Designing a minibinder against HdeA

The target is the acid stress chaperone HdeA: MTSRLAIATLMIAAGLAPAYASSDDAWTEFSKEVGQKCEAAAKGMIEAPKAVVDPFGSEKFGLAIVTGKAKGAKVQISHICVMDKKTKTVELGSELGPDVLKVALPK

The starting binder is: ESRMEQLLDVLEIILIAMLSGELNYEQGSPEEKYIRKILSLFRKYPRKEVLKIVESNPEFSEEEIAKNIQTFLKKSGASKELVEKAEKIVQ

Predicted structure:
Amino acid sequence: MTSRLAIATLMIAAGLAPAYASSDDAWTEFSKEVGQKCEAAAKGMIEAPKAVVDPFGSEKFGLAIVTGKAKGAKVQISHICVMDKKTKTVELGSELGPDVLKVALPK
Amino acid sequence: ESRMEQLLDVLEIILIAMLSGELNYEQGSPEEKYIRKILSLFRKYPRKEVLKIVESNPEFSEEEIAKNIQTFLKKSGASKELVEKAEKIVQ
């Protein structure tokens, strides 16, 4: 197994920024950033928004579904959320009701 | 470091580049689907366990992993330095 130092050295030689020392770190930080930014973007529309993050996203975007109780209503709603992988900016899609999308949250 | 360990190093770098948005790659290609099976293991298991799983599974031979990495990198527009390093390992 290659050490984290060898991975960092290979990343530098390949011209990649050494933002992550291992794939564990990369996945943890990617999922955390997408989730946190998407939840923050949804706070104006959803009480206690919860993101379900696509582990890979698409080629250029982090992807999540943010779900929870709509503010001022007794209905669960969801929004699709995209994060530009390079700029780290997020946008939300339109509100999706439970007749279109039901989200199963872990635990 | 064994050949399999070197191939997993290349896959780990590819994963990091994919998550960083640094690669242009064809989603759904046969090689992307193949390597994604192994990349998904890095999410679930520590590196030592990934090595054991890959070595125990006949669909993940060194030859097949190397072939799919080469095809993936040629299509992806990866930097010349990454391609050269990966080719030395997969040769």

All structures and effects on binding described here are computed predictions, not experimental measurements.

Q: What does E1Q/E22W, at two loop positions of the binder, do?

A: It is predicted to be neutral, so the starting binder remains the working design. Q1 gives up a hydrogen bond to target T2, while the large W22 trades target L16 for R4, A8 and K86. The gains and losses may cancel, or neither site may matter much.

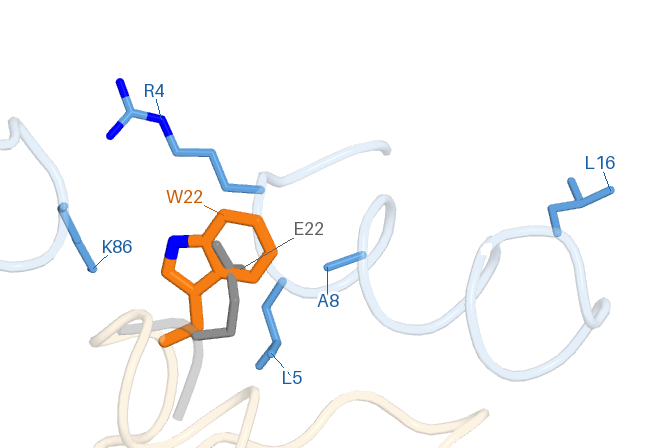
E22W near target R4, A8, L16 and K86, with the old side chain gray, the new one orange and target residues blue. Throughout, dashed lines are the polar contacts of just the one model drawn; only those that persist from model to model count as bonds in the text.

Q: How does the mutant E12Y/L19I, in helix 1, fare?

A: It is predicted to bind more weakly and is dropped. E12 hydrogen-bonds to target S23, and L19 rests against target A26, W27 and F30. The mutant cannot be placed reliably, so its contacts are unknown. Isoleucine branches closer to the backbone than leucine and might fit that hydrophobic patch less well.

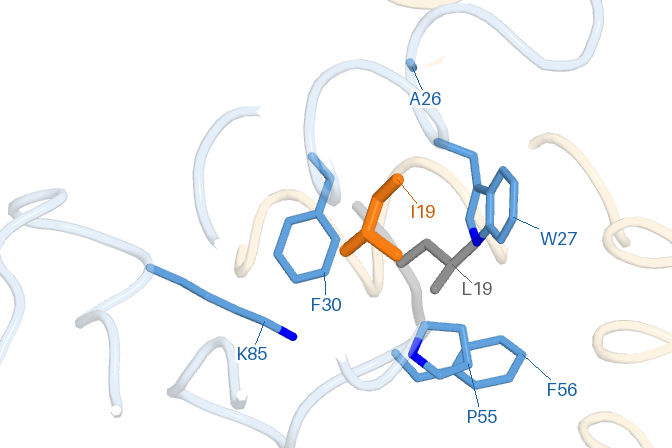
L19I beside target A26, W27, F30 and F56.

Q: What about I16G/F42M, in helices 1 and 2?

A: The calculation favors it, and it becomes the working design. Glycine loses the contact with target M11, but M42 makes a backbone hydrogen bond to target S23, which F42 only grazed. The binder shifts, shedding some contacts while L15, L19 and L39 gain target A26, F56 and W27, respectively. Less bulk may let the helices settle differently, though neither edit can be credited alone.

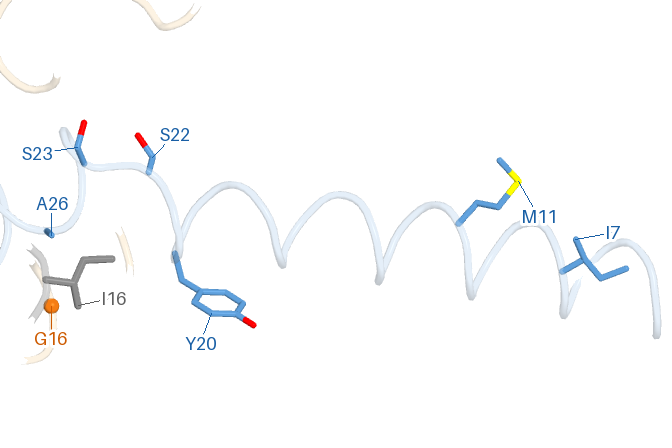
I16G near target M11, S23 and A26.

Q: Suppose helix 1 takes L15G/S20Q?

A: This is predicted to weaken binding. L15 lies against target S23, A26 and W27, whereas glycine scarcely reaches W27. Position 20 stays marginal, near target K85. Losing the leucine's hydrophobic packing is the likelier cause, and glycine may also loosen the helix.

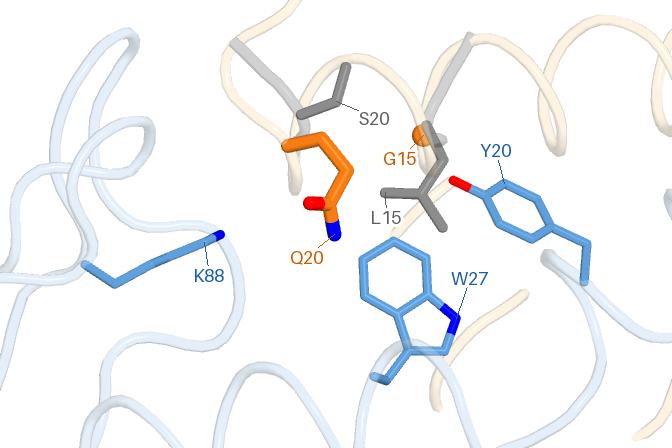
L15G/S20Q with target Y20, W27 and K88, the old binder overlaid on the new pose.

Q: And if L15G is paired with a helix 2 edit, as L15G/R43I?

A: That pair is predicted to impair binding too. I43 keeps target W27 and exchanges P55 for F56, and binder L23 gains a backbone hydrogen bond to target K60. These apparently cannot make up for the packing lost again at position 15.

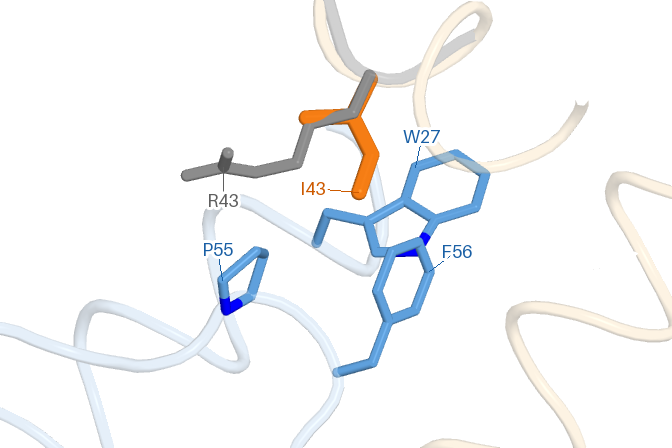
R43I with target W27, P55 and F56, the old binder overlaid on the new pose.

Q: What follows from L11I/R43S?

A: Weaker binding is predicted. Position 11, in helix 1, makes no lasting target contact either way. The long R43 side chain spans target W27 and P55, while serine reaches only W27. That shorter reach may be the cost, although L11I could act within the binder.

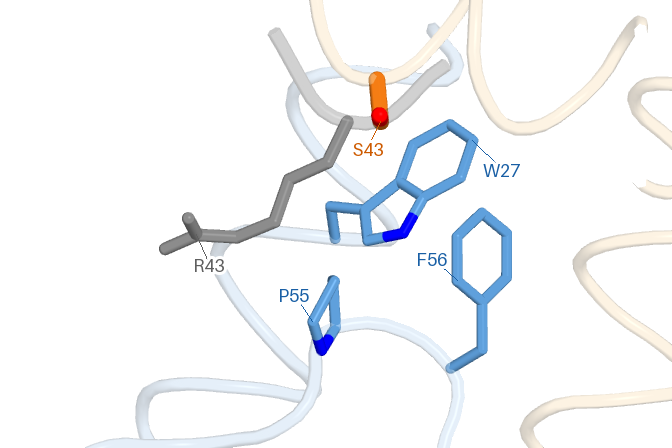
R43S beside target W27, P55 and F56.

Q: How does E12Y/E22D, in helix 1 and the following loop, compare?

A: It is predicted to bind far more tightly and becomes the working design. Where E12 touched only target S22, Y12 nestles among target A8, P18, Y20, A26 and W27 and hydrogen-bonds to the A26 backbone. Tyrosine suits such a site, offering a ring for packing and a polar hydroxyl. In the shifted pose, binder D9 gains target P18, and binder M42 and R47 engage target Y20.

D22 only brushes target K86, so tyrosine probably matters more. The earlier E12Y mutant carried L19I and lacked I16G/F42M, and either difference could explain the contrast.

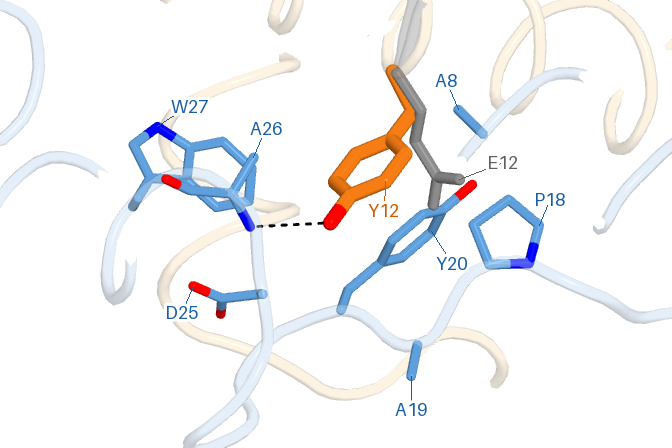
E12Y among target A8, P18, Y20, A26 and W27, the old binder overlaid on the new pose.

Q: What happens with Y12E/N24S?

A: The calculation strongly disfavors it. Glutamate touches only target S23, and the binder's D9 and M42 lose target P18 and Y20. In the loop, position 24 swaps a hydrogen bond to target K60 for one to E59. Since D22 is still present, this supports the importance of Y12 without isolating it.

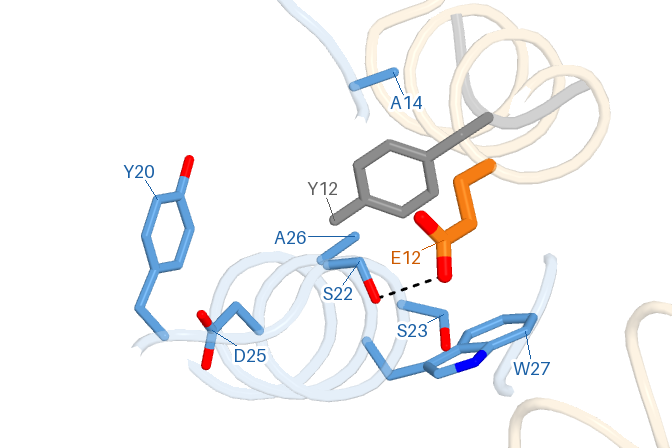
Y12E near target Y20, S23, A26 and W27.

Q: Where does I13E/L15P, both in helix 1, lead?

A: To much weaker predicted binding. I13 sits against the hydrophobic L5 and I12 of the target, contacts that charged glutamate does not keep. P15 retains target W27 but loses F56. Proline may also distort the helix, which would fit Y12 losing target P18 and Y20.

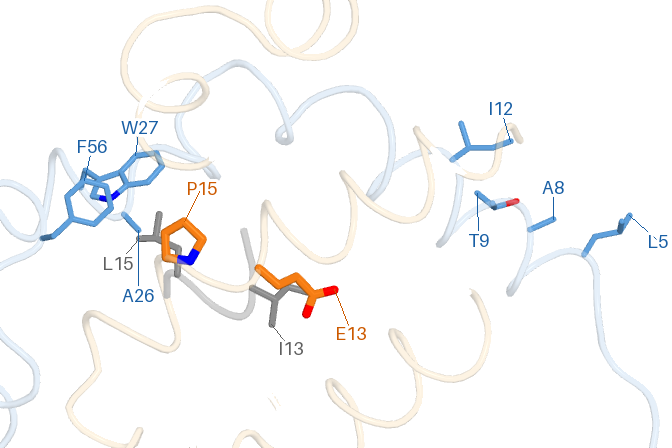
I13E/L15P with target L5, I12, W27 and F56.

Q: What do you expect from D9E/S20Q, on the same helix?

A: It is predicted to be highly deleterious. Although Q20 gains a hydrogen bond to target K88, E9 loses the aspartate's contacts with target I12 and P18, and Y12 slips off target P18 and A26. The charge at position 9 is unchanged, so side-chain length may matter there.

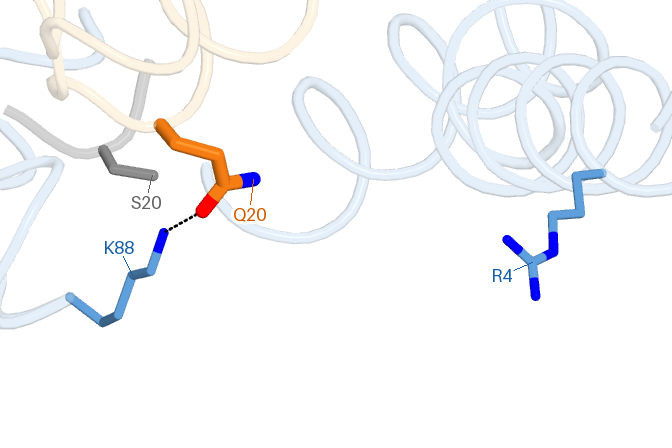
S20Q near target R4 and K88.

Q: How about L19I/R36F, across helices 1 and 2?

A: Binding is predicted to weaken sharply. In the working design, L19 meets target A26, F30 and F56, and R36 also leans on F56. No dependable pose emerges to explain the result. Both mutants carrying L19I fare poorly, which hints that leucine's shape matters.

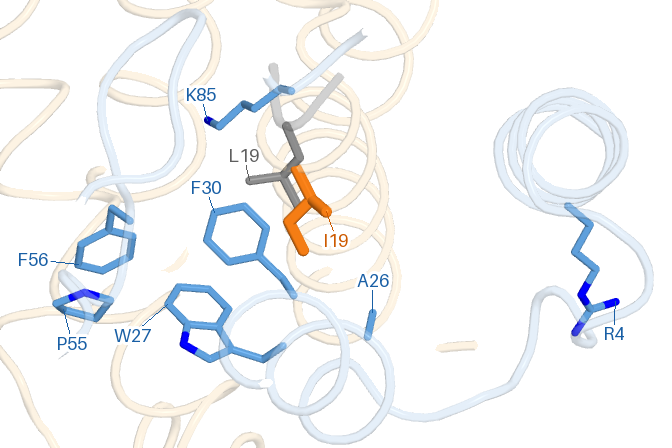
L19I with target A26, W27, F30 and F56.

Q: What is the effect of L15S/S20V?

A: It is predicted to impair binding severely. The mutant's placement is uncertain, but a small polar serine is unlikely to replace leucine against target W27 and F56. S20 was only at the fringe of the interface, near target R4, K85 and K86.

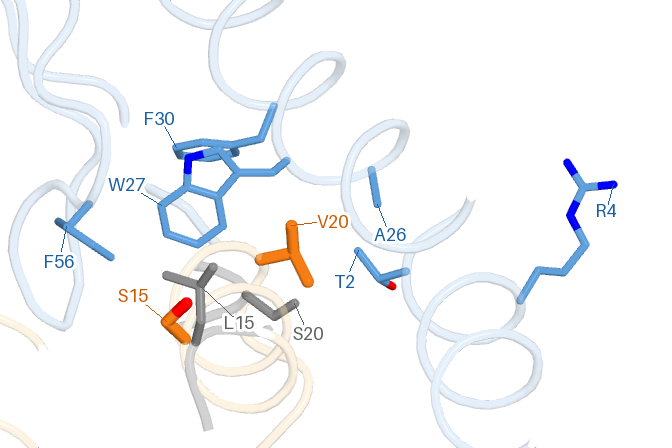
L15S/S20V near target R4, W27 and F56.

Q: Suppose arginines in helices 2 and 3 change, as R36P/R47M?

A: This mutant is heavily disfavored by the calculation, and its contacts cannot be assigned with confidence. Proline may disrupt helix 2 where R36 meets target F56. R47 lies against target A17 and Y20 and hydrogen-bonds to the latter, a bond methionine is poorly equipped to make.

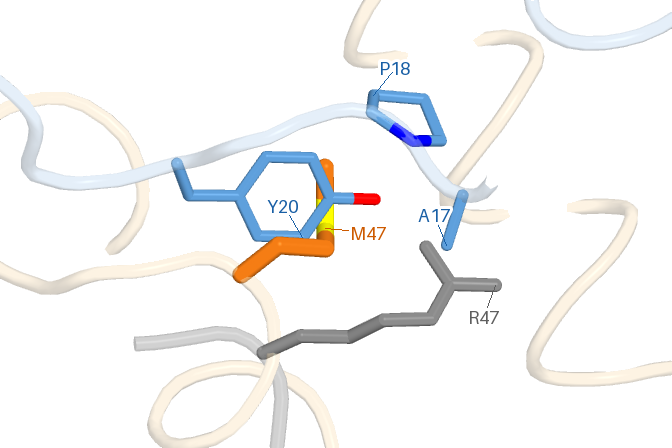
R47M with target A17, P18 and Y20, the mutant overlaid on the earlier design's pose.

Q: And R43N/R47L?

A: Much weaker binding is predicted. The shorter N43 keeps target W27 but loses P55. L47 holds neither target A17 nor Y20, and binder M42 loses Y20 too. Arginine's combination of reach and a hydrogen-bonding tip seems hard to replace.

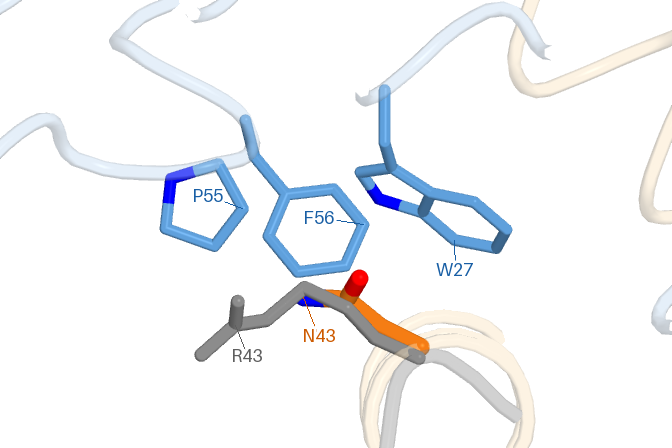
R43N beside target W27, P55 and F56.

Q: What does G16E/Y45L, in helix 1 and the loop after helix 2, do?

A: It is predicted to be strongly deleterious. The direct contacts explain little: position 16 goes from grazing target R4 to grazing A26, and position 45 loses faint contact with target Y20 and A21. The binder shifts, however, taking D9 off target P18 and Y12 off target P18 and Y20. Perhaps glycine leaves room that the working pose needs.

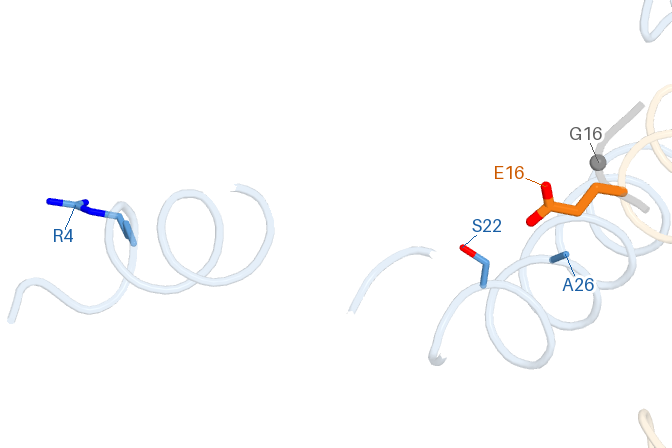
G16E near target R4, S22 and A26.

Q: How do the aromatic edits Y12W/R43F fare?

A: They are predicted to weaken binding greatly. F43 keeps target W27 and P55, but W12 retains only W27 from the tyrosine's site and loses the hydrogen bond to target A26. This suggests that the site needs tyrosine's particular size and chemistry, beyond simply an aromatic ring.

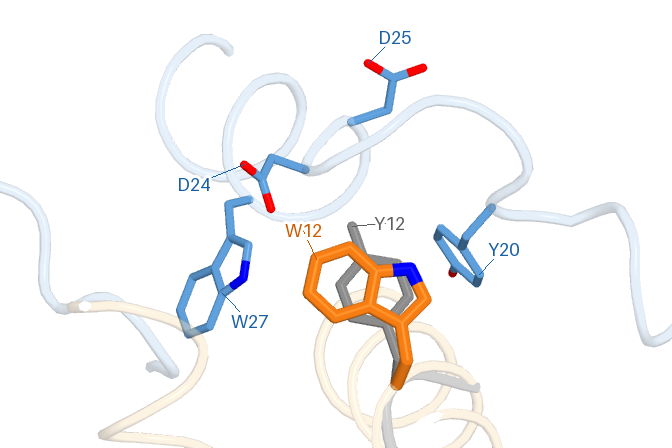
Y12W with target Y20, D25 and W27, the old binder overlaid on the new pose.

The best design overall carries E12Y/I16G/E22D/F42M and is predicted to bind far more tightly than the starting binder.

Its sequence is: ESRMEQLLDVLYIILGAMLSGDLNYEQGSPEEKYIRKILSLMRKYPRKEVLKIVESNPEFSEEEIAKNIQTFLKKSGASKELVEKAEKIVQ

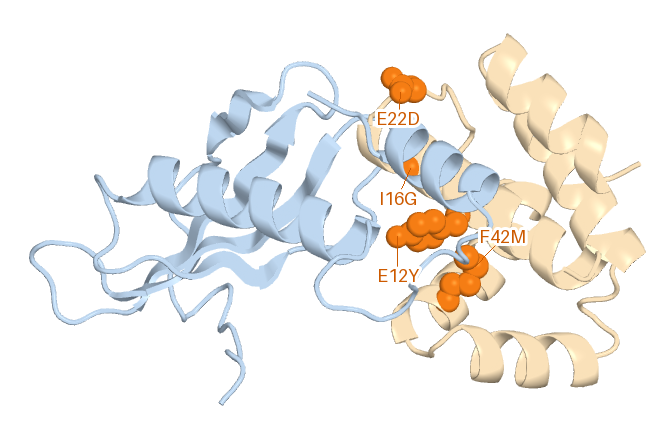
The final complex, with HdeA pale blue, the binder pale orange and the side chains that differ from the start as orange spheres.

What, then, does HdeA want from a binder? The predictions favor close packing around its aromatic Y20, W27, F30 and F56. On binder helix 1, they favor tyrosine at 12, bonded to the target's A26 backbone, and leucines at 15 and 19. Alongside these, a short D9 and a hydrophobic I13 meet target I12, while glycine at 16 may provide clearance.

Further along the binder, the long or hydrophobic side chains of R36, L39, M42 and R43 cover target Y20, W27, P55 and F56, and R47 hydrogen-bonds to target Y20. Binder M18, N24 and Y25 add hydrogen bonds to target K85, K60 and E59.

Because the edits come in pairs, preferences at single positions remain inferences. With that caution, the predictions favor avoiding glutamate or tryptophan at 12, small residues at 15, isoleucine at 19, glutamate at 9, 13 or 16, replacement of the arginines at 36, 43 and 47, and proline within the contacting helices.